Q: A phenylalanine sits on a helix of the target, with much of the nanobody's binding face gathered around it. The target is a 4Fe-4S ferredoxin-type domain-containing protein from a Marinimicrobia bacterium.

Its sequence is: MKKNAEITINEEWCKSCEICVAFCPKKVYEMGRFYPKIVRPEDCTACMLCEKLCPDFAITVTVPDKIEKSQ

The starting nanobody is: QVQLQESGGGLVQPGGSLRLSCAASGRTLNVLLDSWFRQAPGKEREFVAVASRRLGSPFYADSVQGRFTVSRDDAKNTVYLQMNSLKPEDTAVYYCAIFQRLSPHRYKFYWGQGTQVTVSA

Here is the predicted structure of the unmutated complex.
Amino acid sequence: MKKNAEITINEEWCKSCEICVAFCPKKVYEMGRFYPKIVRPEDCTACMLCEKLCPDFAITVTVPDKIEKSQ
Amino acid sequence: QVQLQESGGGLVQPGGSLRLSCAASGRTLNVLLDSWFRQAPGKEREFVAVASRRLGSPFYADSVQGRFTVSRDDAKNTVYLQMNSLKPEDTAVYYCAIFQRLSPHRYKFYWGQGTQVTVSA
Repeated sequence: MKKNAEITINEEWCKSCEICVAFCPKKVYEMGRFYPKIVRPEDCTACMLCEKLCPDFAITVTVPDKIEKSQ
Repeated sequence: QVQLQESGGGLVQPGGSLRLSCAASGRTLNVLLDSWFRQAPGKEREFVAVASRRLGSPFYADSVQGRFTVSRDDAKNTVYLQMNSLKPEDTAVYYCAIFQRLSPHRYKFYWGQGTQVTVSA
């Protein structure tokens, strides 16, 4: 099933802690040299766990289905 | 240094329950995440549950949602995983892990050695 979630990784903020890689239930990420690579974006369920857990706020997950809560 | 020791695993029939414990010792200040993972033979380690101040309530993998519960006893510095309605597919070595902040931009995962859970008729 294809998901519409959009994932953005801020390379300047990421500190290579690997939390998003370790905790993603769908294994959307693999670790590159300095920050995660998005290797299975179609498997993302928009659970927001990676965004909430990232200690440096380097990951944003956006679900375009409803945009009424945008900044 | 943080040391983690899991306990409470064992053999149980389908539908049964077990409570796992993860006792932490050493320098346990500034722990950001308490978590459980599991690894079945021949499979990659997978996420089971995580608790954090950044979450309103613990988060669970879909395969265990509604059956497993994370709790913490701060006086004993121990995290628990209550596993109910166990299924054969829950058979795995269960690991606790914590994520600790060492400095403003340095972090470290610590892993326990694992405890075996076997669910078999």

How do the two meet?

A: That residue is the target's Phe23, and the binder's Leu33, Ser35, Phe37, Phe47, Val50 and Phe109 all touch it. The target's Ile19, Ala22, Leu49 and Leu53 extend this nonpolar helical surface, while its loops contribute Lys15, Cys17, Pro55 and Asp56. Numbering is sequential along each chain, with no antibody scheme. Every structure here is computed, and each verdict on binding comes from those models, not from measurement. Each candidate is compared with the template, the best design up to that point.

Q: What happens when the binder's CDR3 takes the substitution phenylalanine 99 to valine?

A: Predicted affinity increases, and this candidate becomes the template. Phe99 lies against the target's Cys17, Ile19 and Pro55, whereas valine keeps only Ile19. Elsewhere, the binder's Leu32 now meets Pro55, Phe109 meets Glu18, and Arg54 gains contact with Leu53 while losing a hydrogen bond to the Cys54 backbone. The smaller side chain may let its neighbors settle closer to the target.

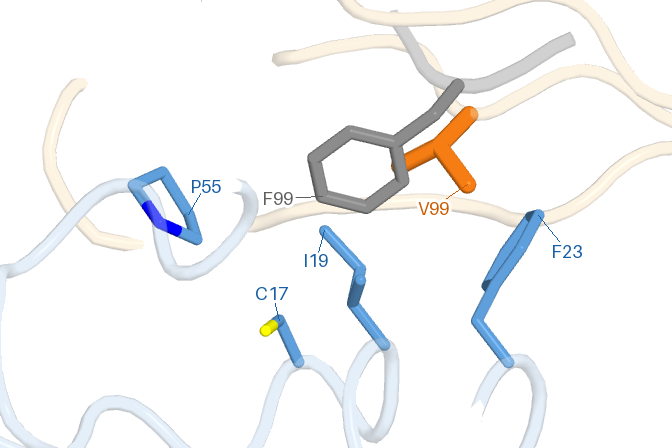
Phenylalanine 99 to valine, with the old side chain gray, the new one orange, and the target's Cys17, Ile19, Phe23 and Pro55 blue. Only one of the repeated predictions is pictured each time, with dashes for its possible hydrogen bonds; the text follows the consensus of the predictions, so the two can differ.

Q: What about proline 104 to isoleucine, in the same loop?

A: The substitution is predicted to be harmless but no help, so the template stays. Either residue only grazes the target's Asp56. The binder's Arg54 recovers its hydrogen bond to Cys54 and Phe59 reaches the target's Pro25, with no net benefit.

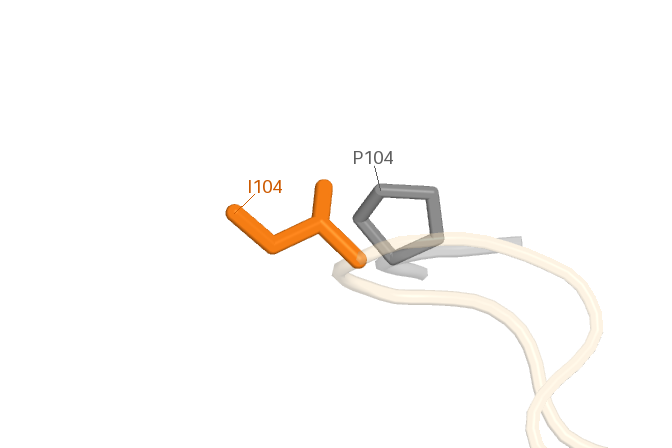
Proline 104 to isoleucine, with no target residue near enough to be drawn.

Q: How does valine 50 to threonine fare in CDR2?

A: It is predicted to weaken binding and is dropped. Val50 nestles among the target's Phe23, Leu49 and Leu53, but threonine merely brushes Phe23 and Leu49. The shapes are similar, so the likely trouble is a hydroxyl replacing a methyl in greasy surroundings. The binder's Leu32 also loses Pro55, and new hydrogen bonds from Arg54 to the target's backbone do not compensate.

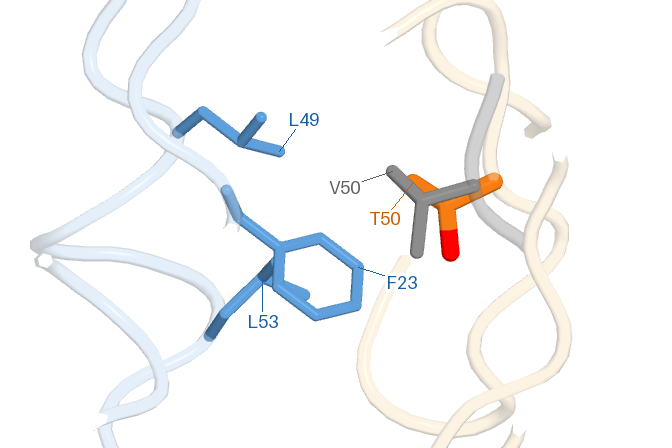
Valine 50 to threonine, beside the target's Phe23, Leu49 and Leu53.

Q: And tyrosine 107 to histidine, in CDR3?

A: This candidate comes out behind in the prediction. Both rings rest against the target's Cys17 and Pro55 and form a hydrogen bond with Asp56, so the contacts do not explain the difference. Perhaps the smaller, more polar histidine covers that surface less well. Tyrosine stays in the template.

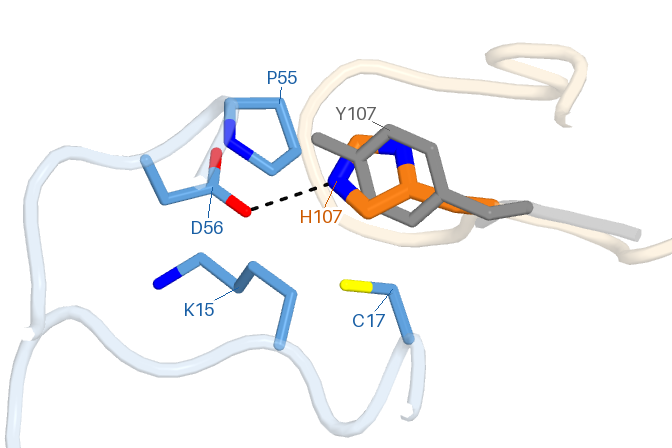
Tyrosine 107 to histidine, with the target's Lys15, Cys17, Pro55 and Asp56.

Q: What does phenylalanine 59 to tyrosine do in CDR2?

A: Predicted affinity is essentially unchanged, and the template keeps phenylalanine. Either ring sits against the target's Cys47 and Leu49. The added hydroxyl seems to be accommodated without finding a partner on the target.

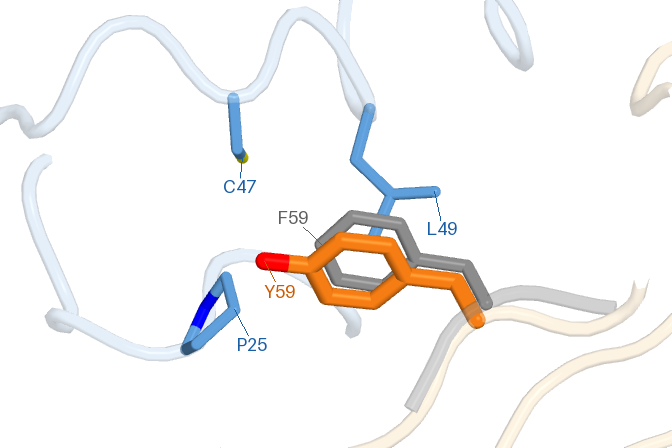
Phenylalanine 59 to tyrosine, near the target's Pro25, Cys47 and Leu49.

Q: Staying in CDR2, what comes of leucine 55 to asparagine?

A: It is predicted to diminish binding and is not kept. Leu55 leans on the target's Leu49, Lys52 and Leu53, while asparagine makes no lasting contact. The binder's neighboring Arg54 also comes away from Leu53 and Pro55. A short, polar amide is probably a poor match for the leucines and the hydrocarbon stem of the lysine.

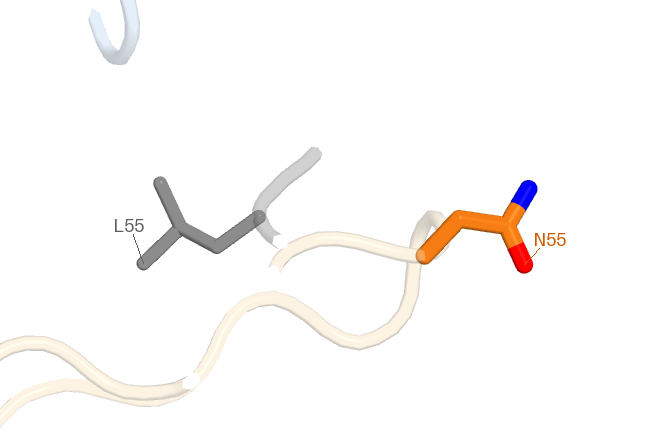
Leucine 55 to asparagine, with the old binder laid onto the new pose and no target residue close enough to appear.

Q: How about leucine 33 to phenylalanine, in CDR1?

A: Predicted affinity decreases, so leucine remains. Leu33 fits among the target's Ile19, Phe23 and Leu53, and the ring keeps Ile19 and Leu53 but loses Phe23. The binder's Val99 picks up Phe23, while Arg54 loses Leu53. Both side chains are hydrophobic, which points to size or shape as the problem.

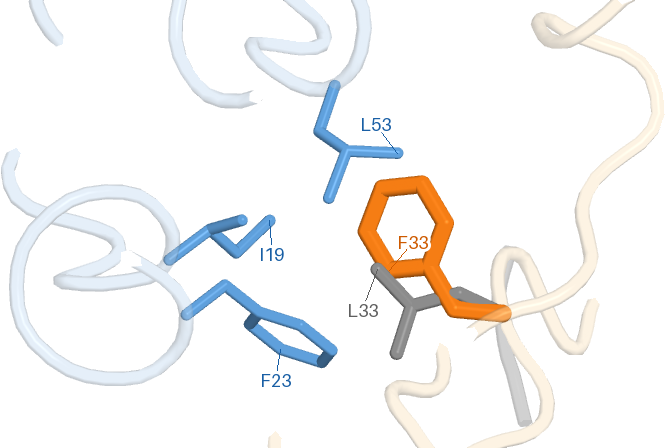
Leucine 33 to phenylalanine, among the target's Ile19, Phe23 and Leu53.

Q: And next door, leucine 32 to tryptophan?

A: It finishes level with the template in the prediction and is not adopted. Tryptophan touches the target's Pro55 just as leucine does, which suggests there is room for bulk here. Around it, the binder's Val99 gains Phe23, Arg54 loses Leu53 and Pro55, and His105 replaces Tyr107 as the hydrogen-bond partner of Asp56. These shifts appear to cancel.

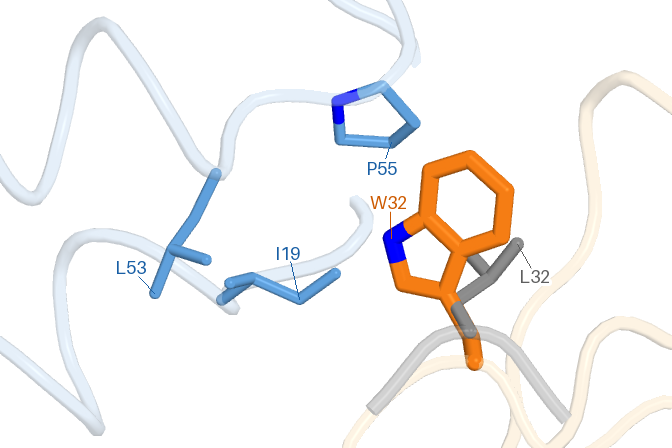
Leucine 32 to tryptophan, with the target's Ile19, Leu53 and Pro55.

Q: What is the effect of arginine 54 to phenylalanine, in CDR2?

A: The substitution is predicted to be harmful, and arginine stays. In the template, Arg54 stretches along the target's Leu53 and Pro55, whereas phenylalanine only skims Lys52. Arginine's long, flexible chain may follow this surface in a way that a rigid ring cannot.

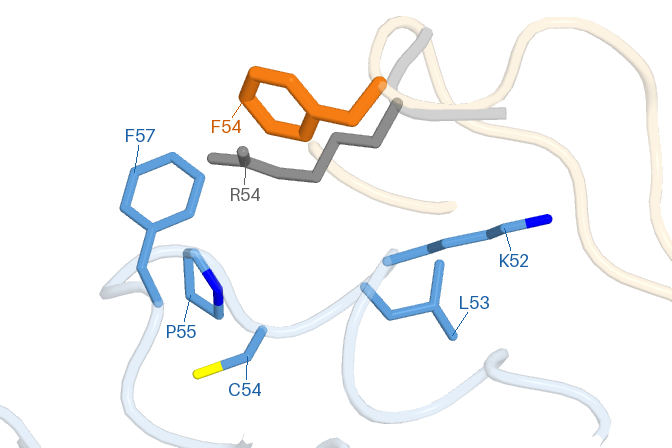
Arginine 54 to phenylalanine, beside the target's Lys52, Leu53, Cys54, Pro55 and Phe57.

Q: Back in CDR1, what about leucine 33 to tryptophan?

A: This candidate falls far behind in the prediction and is discarded. Leucine's contacts with the target's Ile19, Phe23 and Leu53 give way to a complex too uncertain to read. Together with the phenylalanine result, this suggests a tight space where a larger ring costs more.

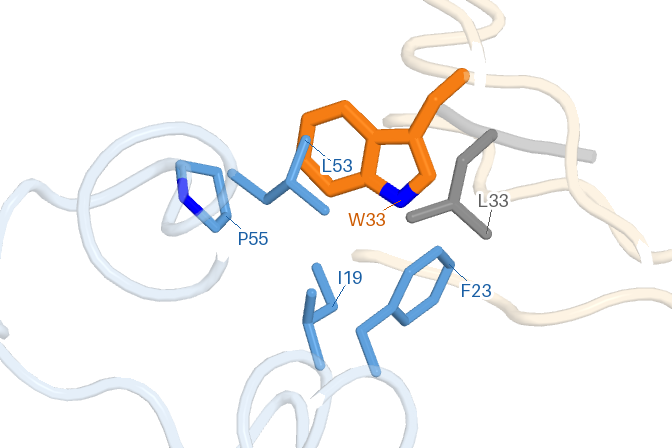
Leucine 33 to tryptophan, with the target's Ile19, Phe23, Leu53 and Pro55.

Q: How does proline 58 to threonine turn out in CDR2?

A: It is predicted to strengthen binding, and Thr58 joins Val99 in the template. Neither proline nor threonine holds a consistent contact with the target, so the effect looks indirect. The binder's Arg54 gains hydrogen bonds to the backbone of the target's Lys52 and Cys54, and framework Glu44 reaches Lys27. Meanwhile Leu33 and Arg54 lose Leu53, and Val50 loses Leu49. Removing proline's backbone constraint may let the loop reseat, though the contacts do not settle the cause.

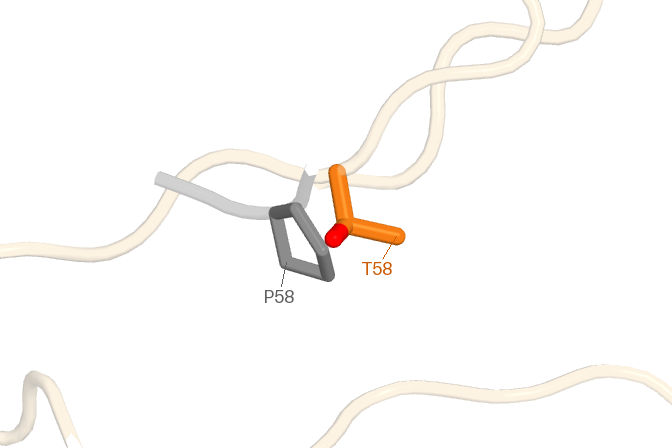
Proline 58 to threonine, with no target residue within drawing distance.

Q: What follows from valine 99 to leucine?

A: Predicted affinity decreases, and valine is retained. Both touch the target's Ile19, but with leucine the binder's Phe109 loses Glu18, a contact also absent with the original Phe99. A compact side chain here seems to leave the rest of CDR3 better placed.

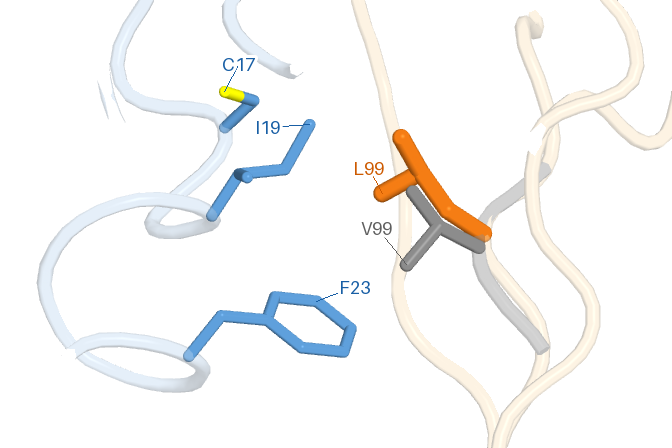
Valine 99 to leucine, near the target's Cys17, Ile19 and Phe23.

Q: And serine 35 to lysine, in CDR1?

A: It is predicted to weaken binding severely, so serine stays. Ser35 sits against the target's Phe23, and with lysine the nanobody has no reliable modelled placement. A long, charged side chain probably finds neither room nor a countercharge at this nonpolar center.

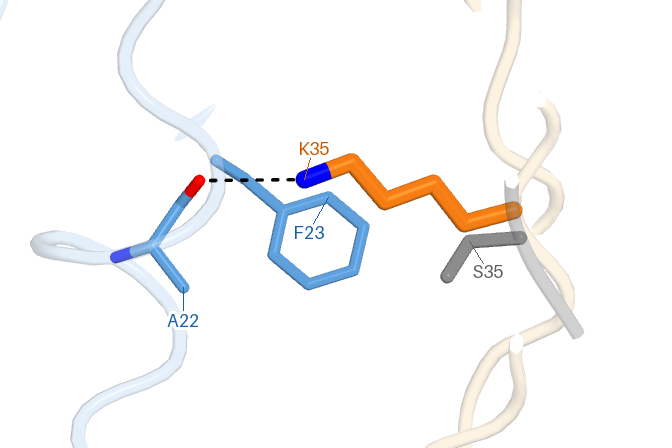
Serine 35 to lysine, beside the target's Ala22 and Phe23.

Q: What does tyrosine 107 to phenylalanine do?

A: It is predicted to boost binding, and Phe107 enters the template. The ring still lies against the target's Lys15, Cys17 and Pro55, but its contact and hydrogen bond with Asp56 are gone. The binder's Val99 also gains Phe23. Since histidine keeps that hydrogen bond and comes out behind, a nonpolar ring appears to matter more here than the bond.

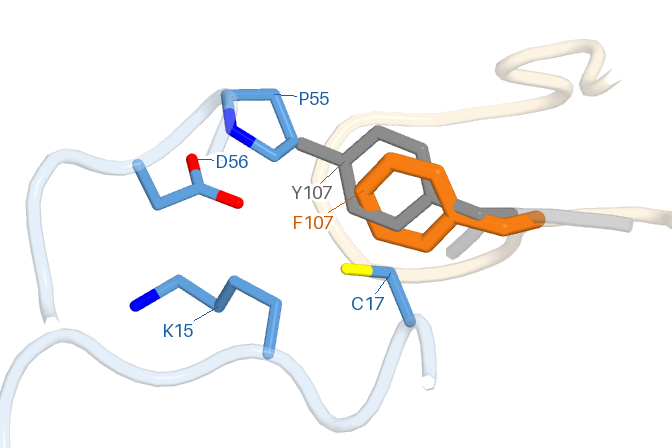
Tyrosine 107 to phenylalanine, with the target's Lys15, Cys17, Pro55 and Asp56.

Q: How does leucine 32 to proline fare?

A: Predicted affinity decreases sharply, and the candidate is set aside. Leucine's contact with the target's Pro55 disappears. The damage extends to CDR3, where the binder's Arg101 loses its salt bridge with Asp56 and Phe107 loses Lys15. Proline restricts the backbone and lacks an amide hydrogen, so it may distort CDR1 and disturb the neighboring loop.

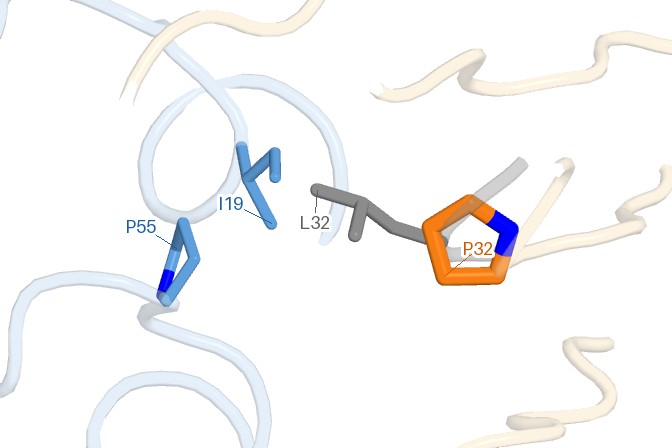
Leucine 32 to proline, near the target's Ile19 and Pro55.

Q: And leucine 32 to isoleucine?

A: The substitution is predicted to be neutral, leaving the template as it is. Isoleucine keeps the contact with the target's Pro55, although the binder's Phe109 loses Glu18. As with tryptophan, a hydrophobic side chain that reaches Pro55 seems to suffice.

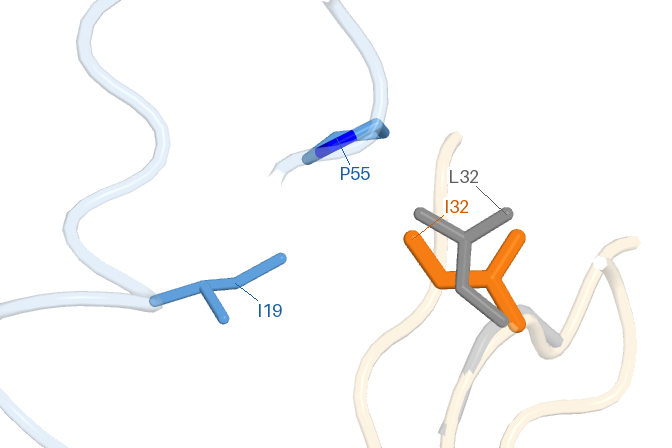
Leucine 32 to isoleucine, with the target's Ile19 and Pro55.

Q: Which design is best overall?

A: It is the one combining phenylalanine 99 to valine, proline 58 to threonine and tyrosine 107 to phenylalanine. It comes out far ahead of the starting nanobody in the prediction, though its modelled interface is only moderately certain.

Its sequence is: QVQLQESGGGLVQPGGSLRLSCAASGRTLNVLLDSWFRQAPGKEREFVAVASRRLGSTFYADSVQGRFTVSRDDAKNTVYLQMNSLKPEDTAVYYCAIVQRLSPHRFKFYWGQGTQVTVSA

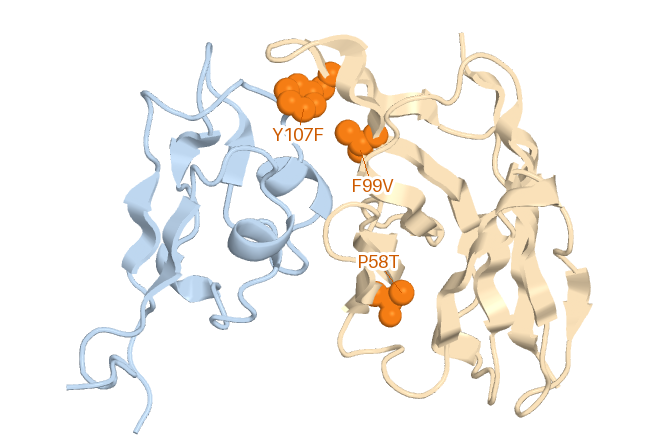
The whole final complex, with the target pale blue, the binder pale orange, and the side chains that differ from the start as orange spheres.

Q: So what does this target want from a binder?

A: The predictions favor a close, mostly nonpolar fit around the target's Ile19 and Phe23. On the binder, that means leucine at 33, small serine at 35 and compact valines at 50 and 99. Phe37, Phe47 and Phe109 complete this cover, though no substitution tests them.

Along the target's helix from Leu49 to Leu53, the models favor leucine at binder position 55 and accept either phenylalanine or tyrosine at 59. They prefer arginine at 54, where it can bond to the target's backbone, and threonine over proline at 58. Near the target's Pro55, they favor phenylalanine at 107 and a hydrophobic side chain at 32, while Arg101 pairs with Asp56.

They disfavor aromatic rings at 33 and 54, extra bulk at 99, and the polar replacements tried at 50, 55 and 107. The largest predicted losses come from tryptophan at 33, lysine at 35 and proline at 32.